# Mutating a minibinder against a DUF5615 domain-containing protein

Target sequence: MKFVVDAQLPPSLADWLKTQGFDADHVSSLLSLDASDDDIWRLARTERRIIVTKDRDFALWASDRREGPQVVWLRIGNATTRSLLIWLTPKWPLIQDRLNEGVHLIEVRA

Starting binder: QTEDEREARFYRRLAKRYRRRIRRKRAAGLAGSPSLRRDERVLRDSLALLRLYERRAAAAANGEEQQQQ

Computed backbone of the complex, before any changes:
Amino acid sequence: MKFVVDAQLPPSLADWLKTQGFDADHVSSLLSLDASDDDIWRLARTERRIIVTKDRDFALWASDRREGPQVVWLRIGNATTRSLLIWLTPKWPLIQDRLNEGVHLIEVRA
Amino acid sequence: QTEDEREARFYRRLAKRYRRRIRRKRAAGLAGSPSLRRDERVLRDSLALLRLYERRAAAAANGEEQQQQ
């Protein structure tokens, strides 16, 4: 599995995905600061990356576009990097199973 | 460079990104739109975390200075 971590999420999340054995990059290492959400979507589709995001726009696009990249939508409020990773770590096995099953949109609630 | 300094740098860059996004959307006539309001929330949240990490980084620097005395 190959991931792109959206701009709103910390780069440490991409690092954490690498420790889990995945190819993962934060969008800041792939695109310019001024890249639009459309640019990120096209990159993810072209490079076959799963998008990890807090942005509902990507979630809506995933639910409307069955041929687009898979999206993991993290429904967590404004949180430190530590709180985010503590919250996400126990949920990840189920998220990974859903991705392996080909689920297009995985909504991760608190 | 400490973890708090790295986090502050990230949120500073994120705030810069969203100031640019907001400026472009206002110039495109999107004032008051849901899209612009979402960007404004991201900017506000980013600045709150930036201030948090800046305060923590400053407190750590003061602790190091006191240990050298």

Every structure and outcome here is a computed prediction, not a measurement.

## F10I and R17F

Do binder mutations F10I and R17F make binding tighter, looser or the same? Much looser, by prediction. In the starting design, F10 rests against target L9, P10 and P11, while R17 touches target A7 and L33 and hydrogen-bonds to the target backbone. The variant cannot be placed reliably, so neither mutation can be singled out.

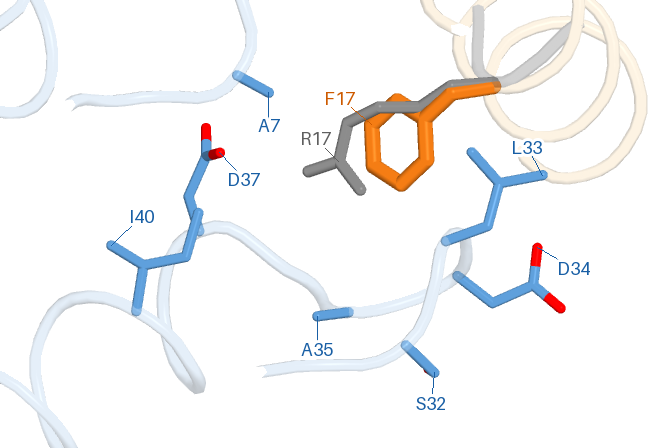
R17F, overlaid on the earlier pose near target A7, L33 and A35, with the old side chain gray, the new one orange and target residues blue. Only one of the repeated predictions is pictured each time, with dashes for its possible hydrogen bonds; some don't hold up in repeat predictions, and the text doesn't count them.

## R38K

Should we expect R38K to boost binding? Yes, a boost is predicted, and this variant becomes the running best. On the binder's second helix, arginine lies against target R56 and pairs with D57, whereas lysine forms salt bridges with target D37, D55 and D57. Its compact charged tip probably fits this acidic cluster better, outweighing salt bridges lost by binder R21 and R24.

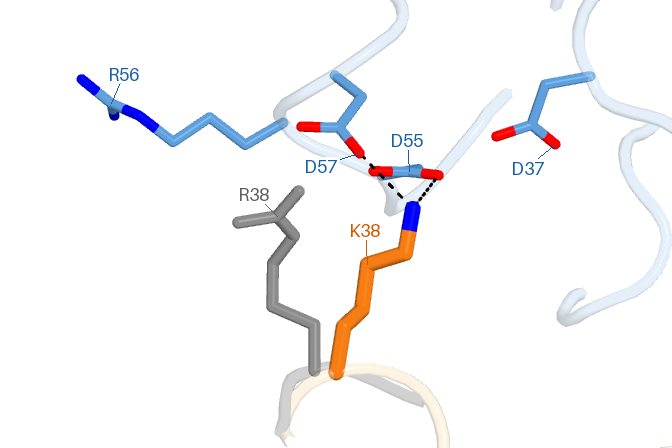
R38K beside target D37, D55, R56 and D57.

## V42I and L52Y

Are V42I and L52Y harmful or helpful? Neither, the prediction suggests, so they are not kept. Isoleucine meets target Q8 just as valine does, and tyrosine settles against target T80, which leucine only grazes. The extra bulk on the second helix brings no evident benefit.

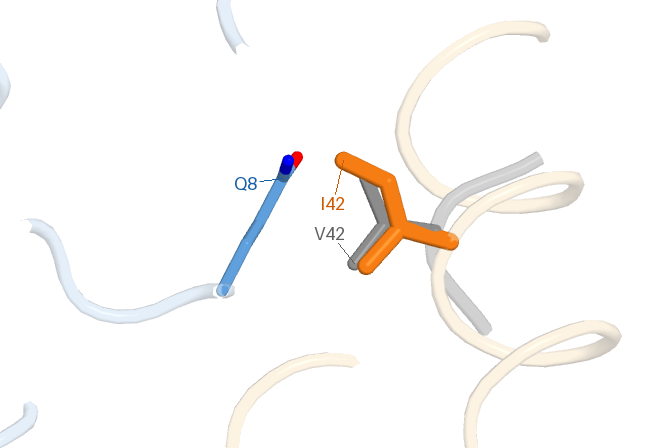
V42I next to target Q8.

## F10W and L49A

What is the verdict on F10W with L49A? Predicted binding is much looser. Tryptophan leaves target L9 and P10 and reaches A7, S28 and L33. Alanine gives up leucine's packing on the target loop of N78, A79 and T80, and the backbone of binder D45 loses its hydrogen bond to target N78. Either mutation could be responsible.

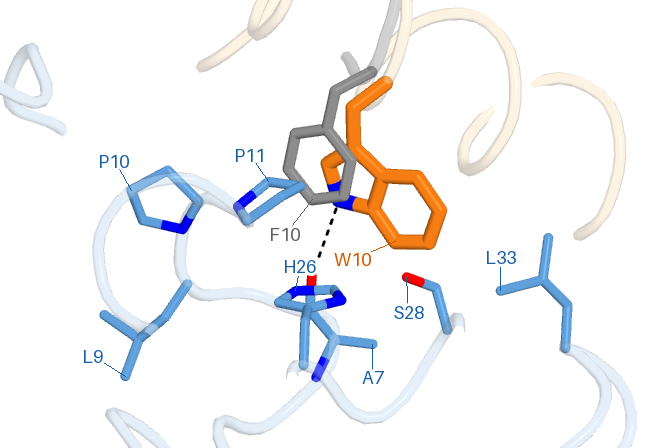
F10W among target A7, L9, P10, P11 and H26.

## R20K and K38R

Is a boost likely from R20K and K38R? No, expect a large decline. Binder position 20 keeps its salt bridge to target D34, but arginine at 38 retains only target D57, letting go of D37 and D55. Since this reverses the earlier gain, K38R is the likelier cause.

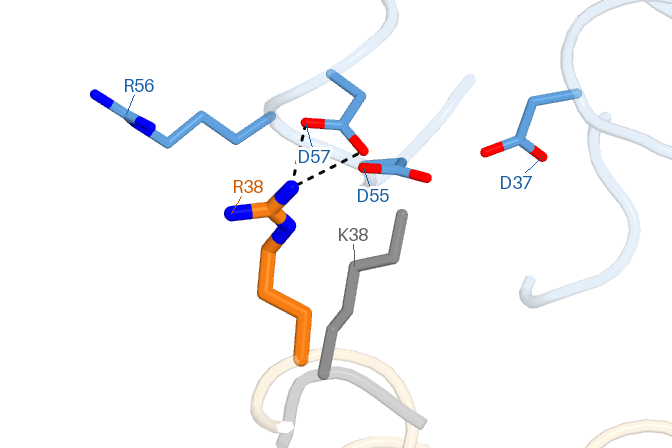
K38R with target D37, D55, R56 and D57.

## R17H, S46A and A59I

Do R17H, S46A and A59I hurt or help? They help, by prediction, and all three join the running best. On the first helix, histidine keeps arginine's packing against target L33 and D34, but trades a salt bridge and bonds to the target backbone for a hydrogen bond to D34. Binder positions 46 and 59 make no lasting target contact before or after. Alanine may steady the second helix, but the contacts alone do not explain the gain.

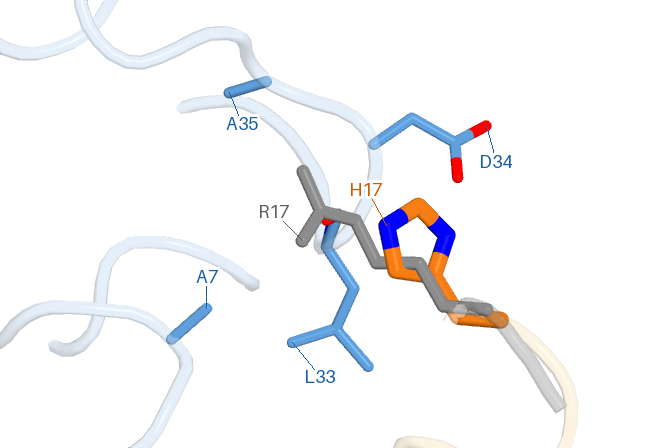
R17H near target A7, L33, D34 and A35.

## F10W, K38R and L49M

Tighter, looser or the same with F10W, K38R and L49M? Looser, as modelled. Tryptophan again leaves target L9 and P10, methionine misses target T80, and binder D45 loses its backbone bond. Arginine pairs with target D6, D37 and D55 but not D57, so a simple shortage of salt bridges is unlikely to be the explanation.

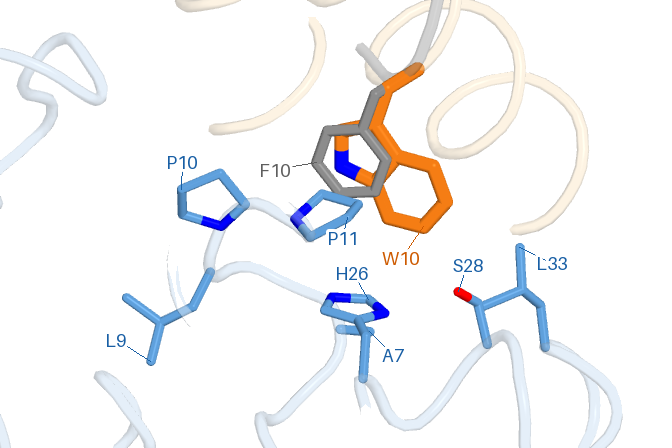
F10W beside target L9, P10, P11, H26 and S28.

## E7T and D45N

Should E7T and D45N strengthen binding? No, a steep decline is predicted. Binder E7 hydrogen-bonds to target S12 and T81, which the shorter threonine does not hold. Asparagine at 45 still touches target N78 but lacks the backbone bond, and binder L49 slips off target A79 and T80. Both helices lose contacts, so the blame may be shared.

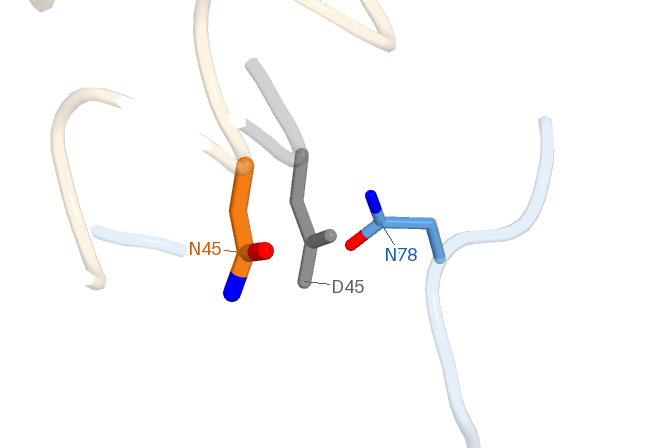
D45N next to target N78.

## L49N

Is L49N harmful or helpful? Very harmful, according to the prediction. Leucine lies against target N78, A79 and T80, while the asparagine variant has no dependable bound arrangement. The two side chains are similar in shape, which suggests that this loop needs a nonpolar partner.

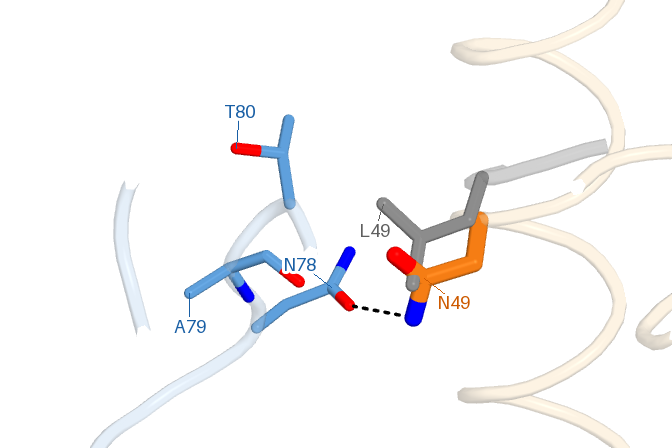
L49N with target N78, A79 and T80.

## Y11F, R13V and K38Y

How does binding fare with Y11F, R13V and K38Y? It is predicted to be far looser. Binder position 11 stays marginal and 13 still touches target L33. Tyrosine at 38 hydrogen-bonds to target Q8 and the K54 backbone, but cannot replace lysine's salt bridges. Losing that charge is plausibly the main cost, though it is not tested alone.

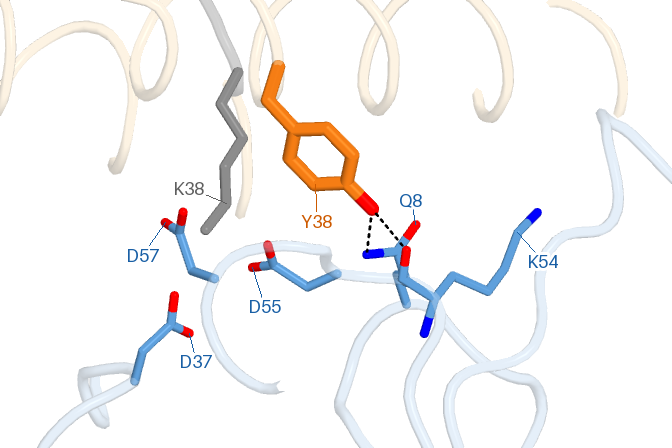
K38Y among target Q8, D37, K54, D55 and D57.

## R13Q, I22V and V42I

Can we expect a boost from R13Q, I22V and V42I? No, expect about the same binding. Glutamine at 13 mostly withdraws from target L33, position 22 stays off the interface, and isoleucine at 42 preserves the contact with target Q8. The packing of binder R13 seems dispensable.

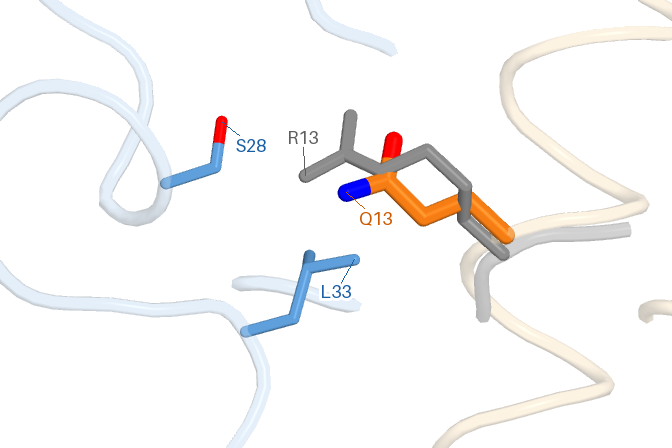
R13Q near target S28 and L33.

## E3Q

Does E3Q hurt or help? Neither, by prediction. Near the binder's N terminus, glutamate has no stable partner on the target, while glutamine hydrogen-bonds to target S12. Such a bond may do little more than replace one with water.

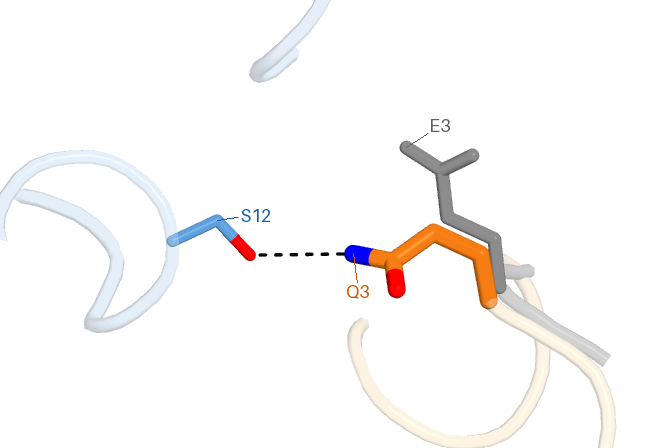
E3Q beside target S12.

## L49H

Is binding tighter, looser or unchanged with L49H? Much looser, as computed. Histidine touches target N78 and hydrogen-bonds to the A79 backbone, but leucine's packing on A79 and T80 disappears, as does the backbone bond from binder D45. A new polar contact appears to be a poor substitute for leucine's fit.

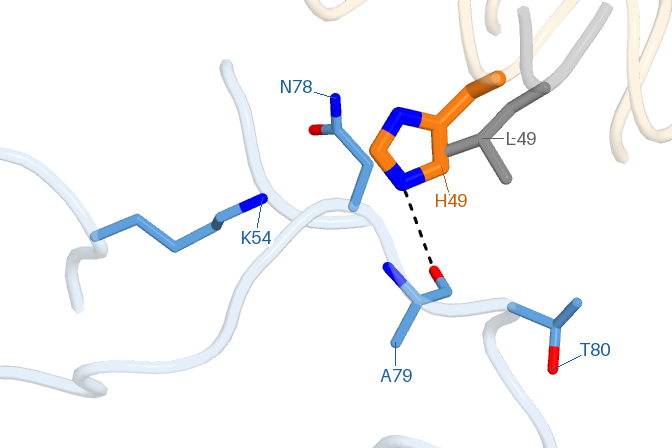
L49H among target K54, N78, A79 and T80.

## Y18R and Q66P

Should we expect Y18R and Q66P to improve binding? Yes, a gain is predicted, and both enter the running best. Tyrosine at 18 has no lasting target contact, whereas the long, flexible arginine hydrogen-bonds to the backbone of target L33. Binder R21 also gains a bond to the backbone of target D34. Position 66, in the binder's tail, stays off the interface, so Y18R is the more plausible contributor, although no variant separates the two.

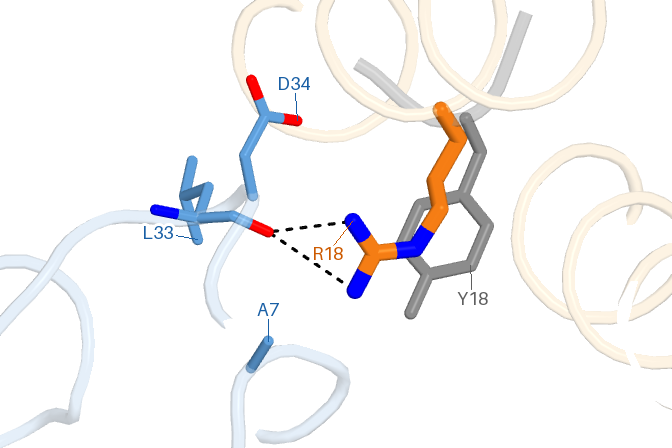
Y18R near target A7, L33 and D34.

## R13Q and L52Y

Is R13Q with L52Y harmful or helpful? Neither, in the model. Contact with target L33 fades at binder position 13, while contact with target T80 grows at 52. Binder H17 also loses its hydrogen bond to target D34, suggesting that this bond is not essential.

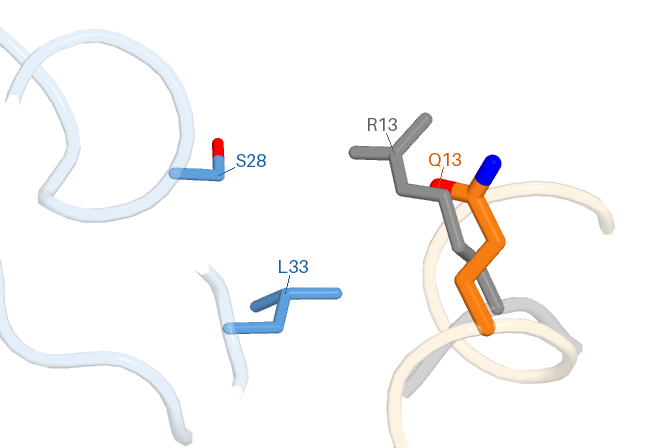
R13Q beside target S28 and L33.

## F10W and H17R

What is the verdict on F10W with H17R? Far looser binding is predicted. Tryptophan exchanges target L9 and P10 for A7 and S28. Arginine forms a salt bridge with target D34 but loses histidine's packing there. On the other helix, binder L49 leaves target T80, so the disturbance extends beyond the mutated sites.

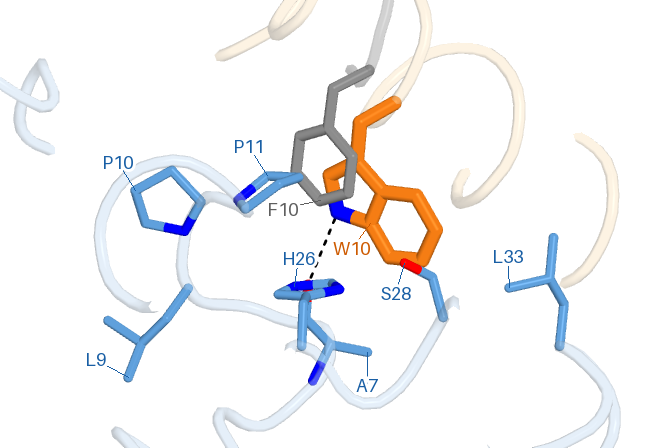
F10W with target A7, L9, P10, S28 and L33.

## E3Q alongside R18 and P66

Is E3Q likely to boost the present running best? No, expect essentially no change. Glutamine again finds target S12, which glutamate does not hold, and binder R24 gains a salt bridge to target D34. Neither added contact seems to count for much.

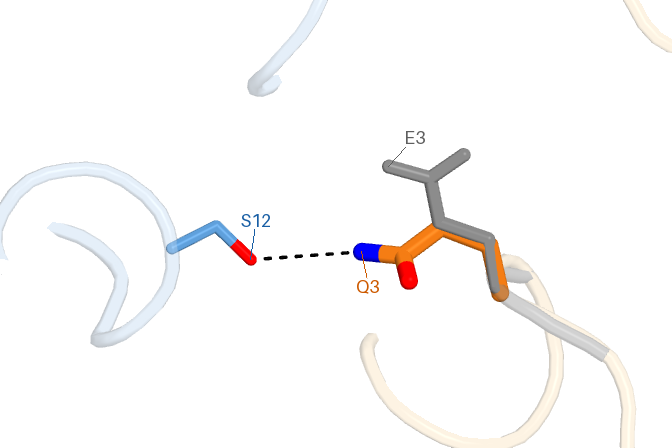
E3Q next to target S12.

## Q67D

Does Q67D do harm or good? Neither, the prediction says. Glutamine and aspartate both lack a steady target contact, so this part of the binder's tail is probably too remote for the added charge to matter.

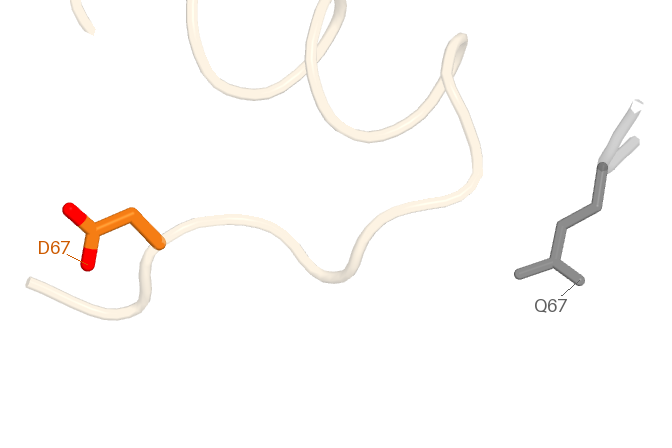
Q67D, with the old binder overlaid on the new pose and no target residue close enough to draw.

## F10W

Tighter, looser or the same with F10W alone? Looser, by prediction. Tryptophan gains packing on target A7 and S28 and a bond to the A7 backbone, but abandons L9 and P10. Binder D45 loses its backbone bond to target N78, and binder L49 loses target T80. The larger ring may shift the binder enough to unseat its second helix.

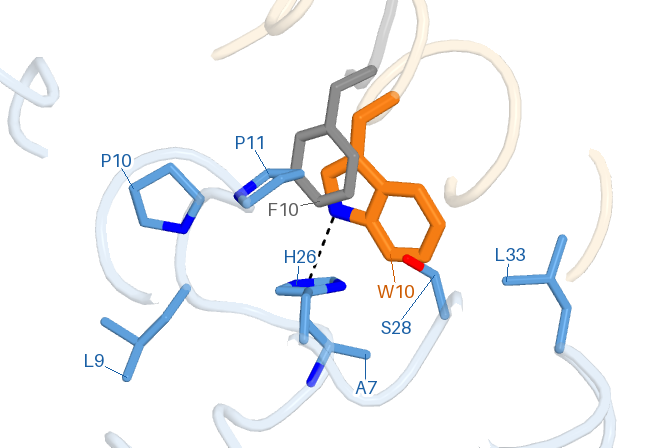
F10W among target A7, L9, P10, P11, H26 and S28.

## The final design

The overall best carries R17H, Y18R, R38K, S46A, A59I and Q66P. It is predicted to bind far better than the starting design, with a confidently modelled interface.

Final binder: QTEDEREARFYRRLAKHRRRRIRRKRAAGLAGSPSLRKDERVLRDALALLRLYERRAAIAANGEEPQQQ

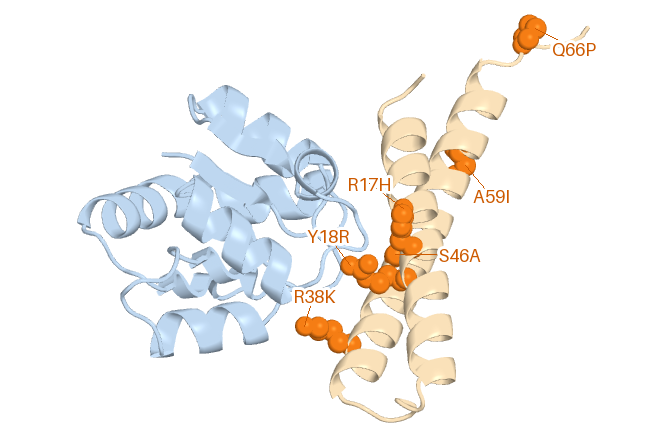
The final complex, with the target pale blue, the binder pale orange and side chains that differ from the start as orange spheres.

## What this target wants from a binder

The predictions favor two well-fitted nonpolar anchors: phenylalanine at binder position 10, against target L9, P10, P11, H26 and L33, and leucine at 49, against target N78 to T80. They also favor lysine at 38, facing target D37, D55 and D57.

Around these, the preferred design uses E7 to reach target S12 and T81, D45 and Y53 to hold the target's N78 to T81 stretch, and H17, R18 and R21 to engage its L33 to A35 loop. Binder positions 3, 13, 22, 42, 52 and 67 tolerate the mutations in the neutral variants, without gain.

The predictions argue against tryptophan at 10, polar side chains at 49 and replacing lysine at 38. Alanine or methionine at 49, and E7T with D45N, also fare poorly, though only tested in combinations. Every variant that loses the backbone bond from binder D45 to target N78 is predicted to bind worse, even when it adds hydrogen bonds elsewhere.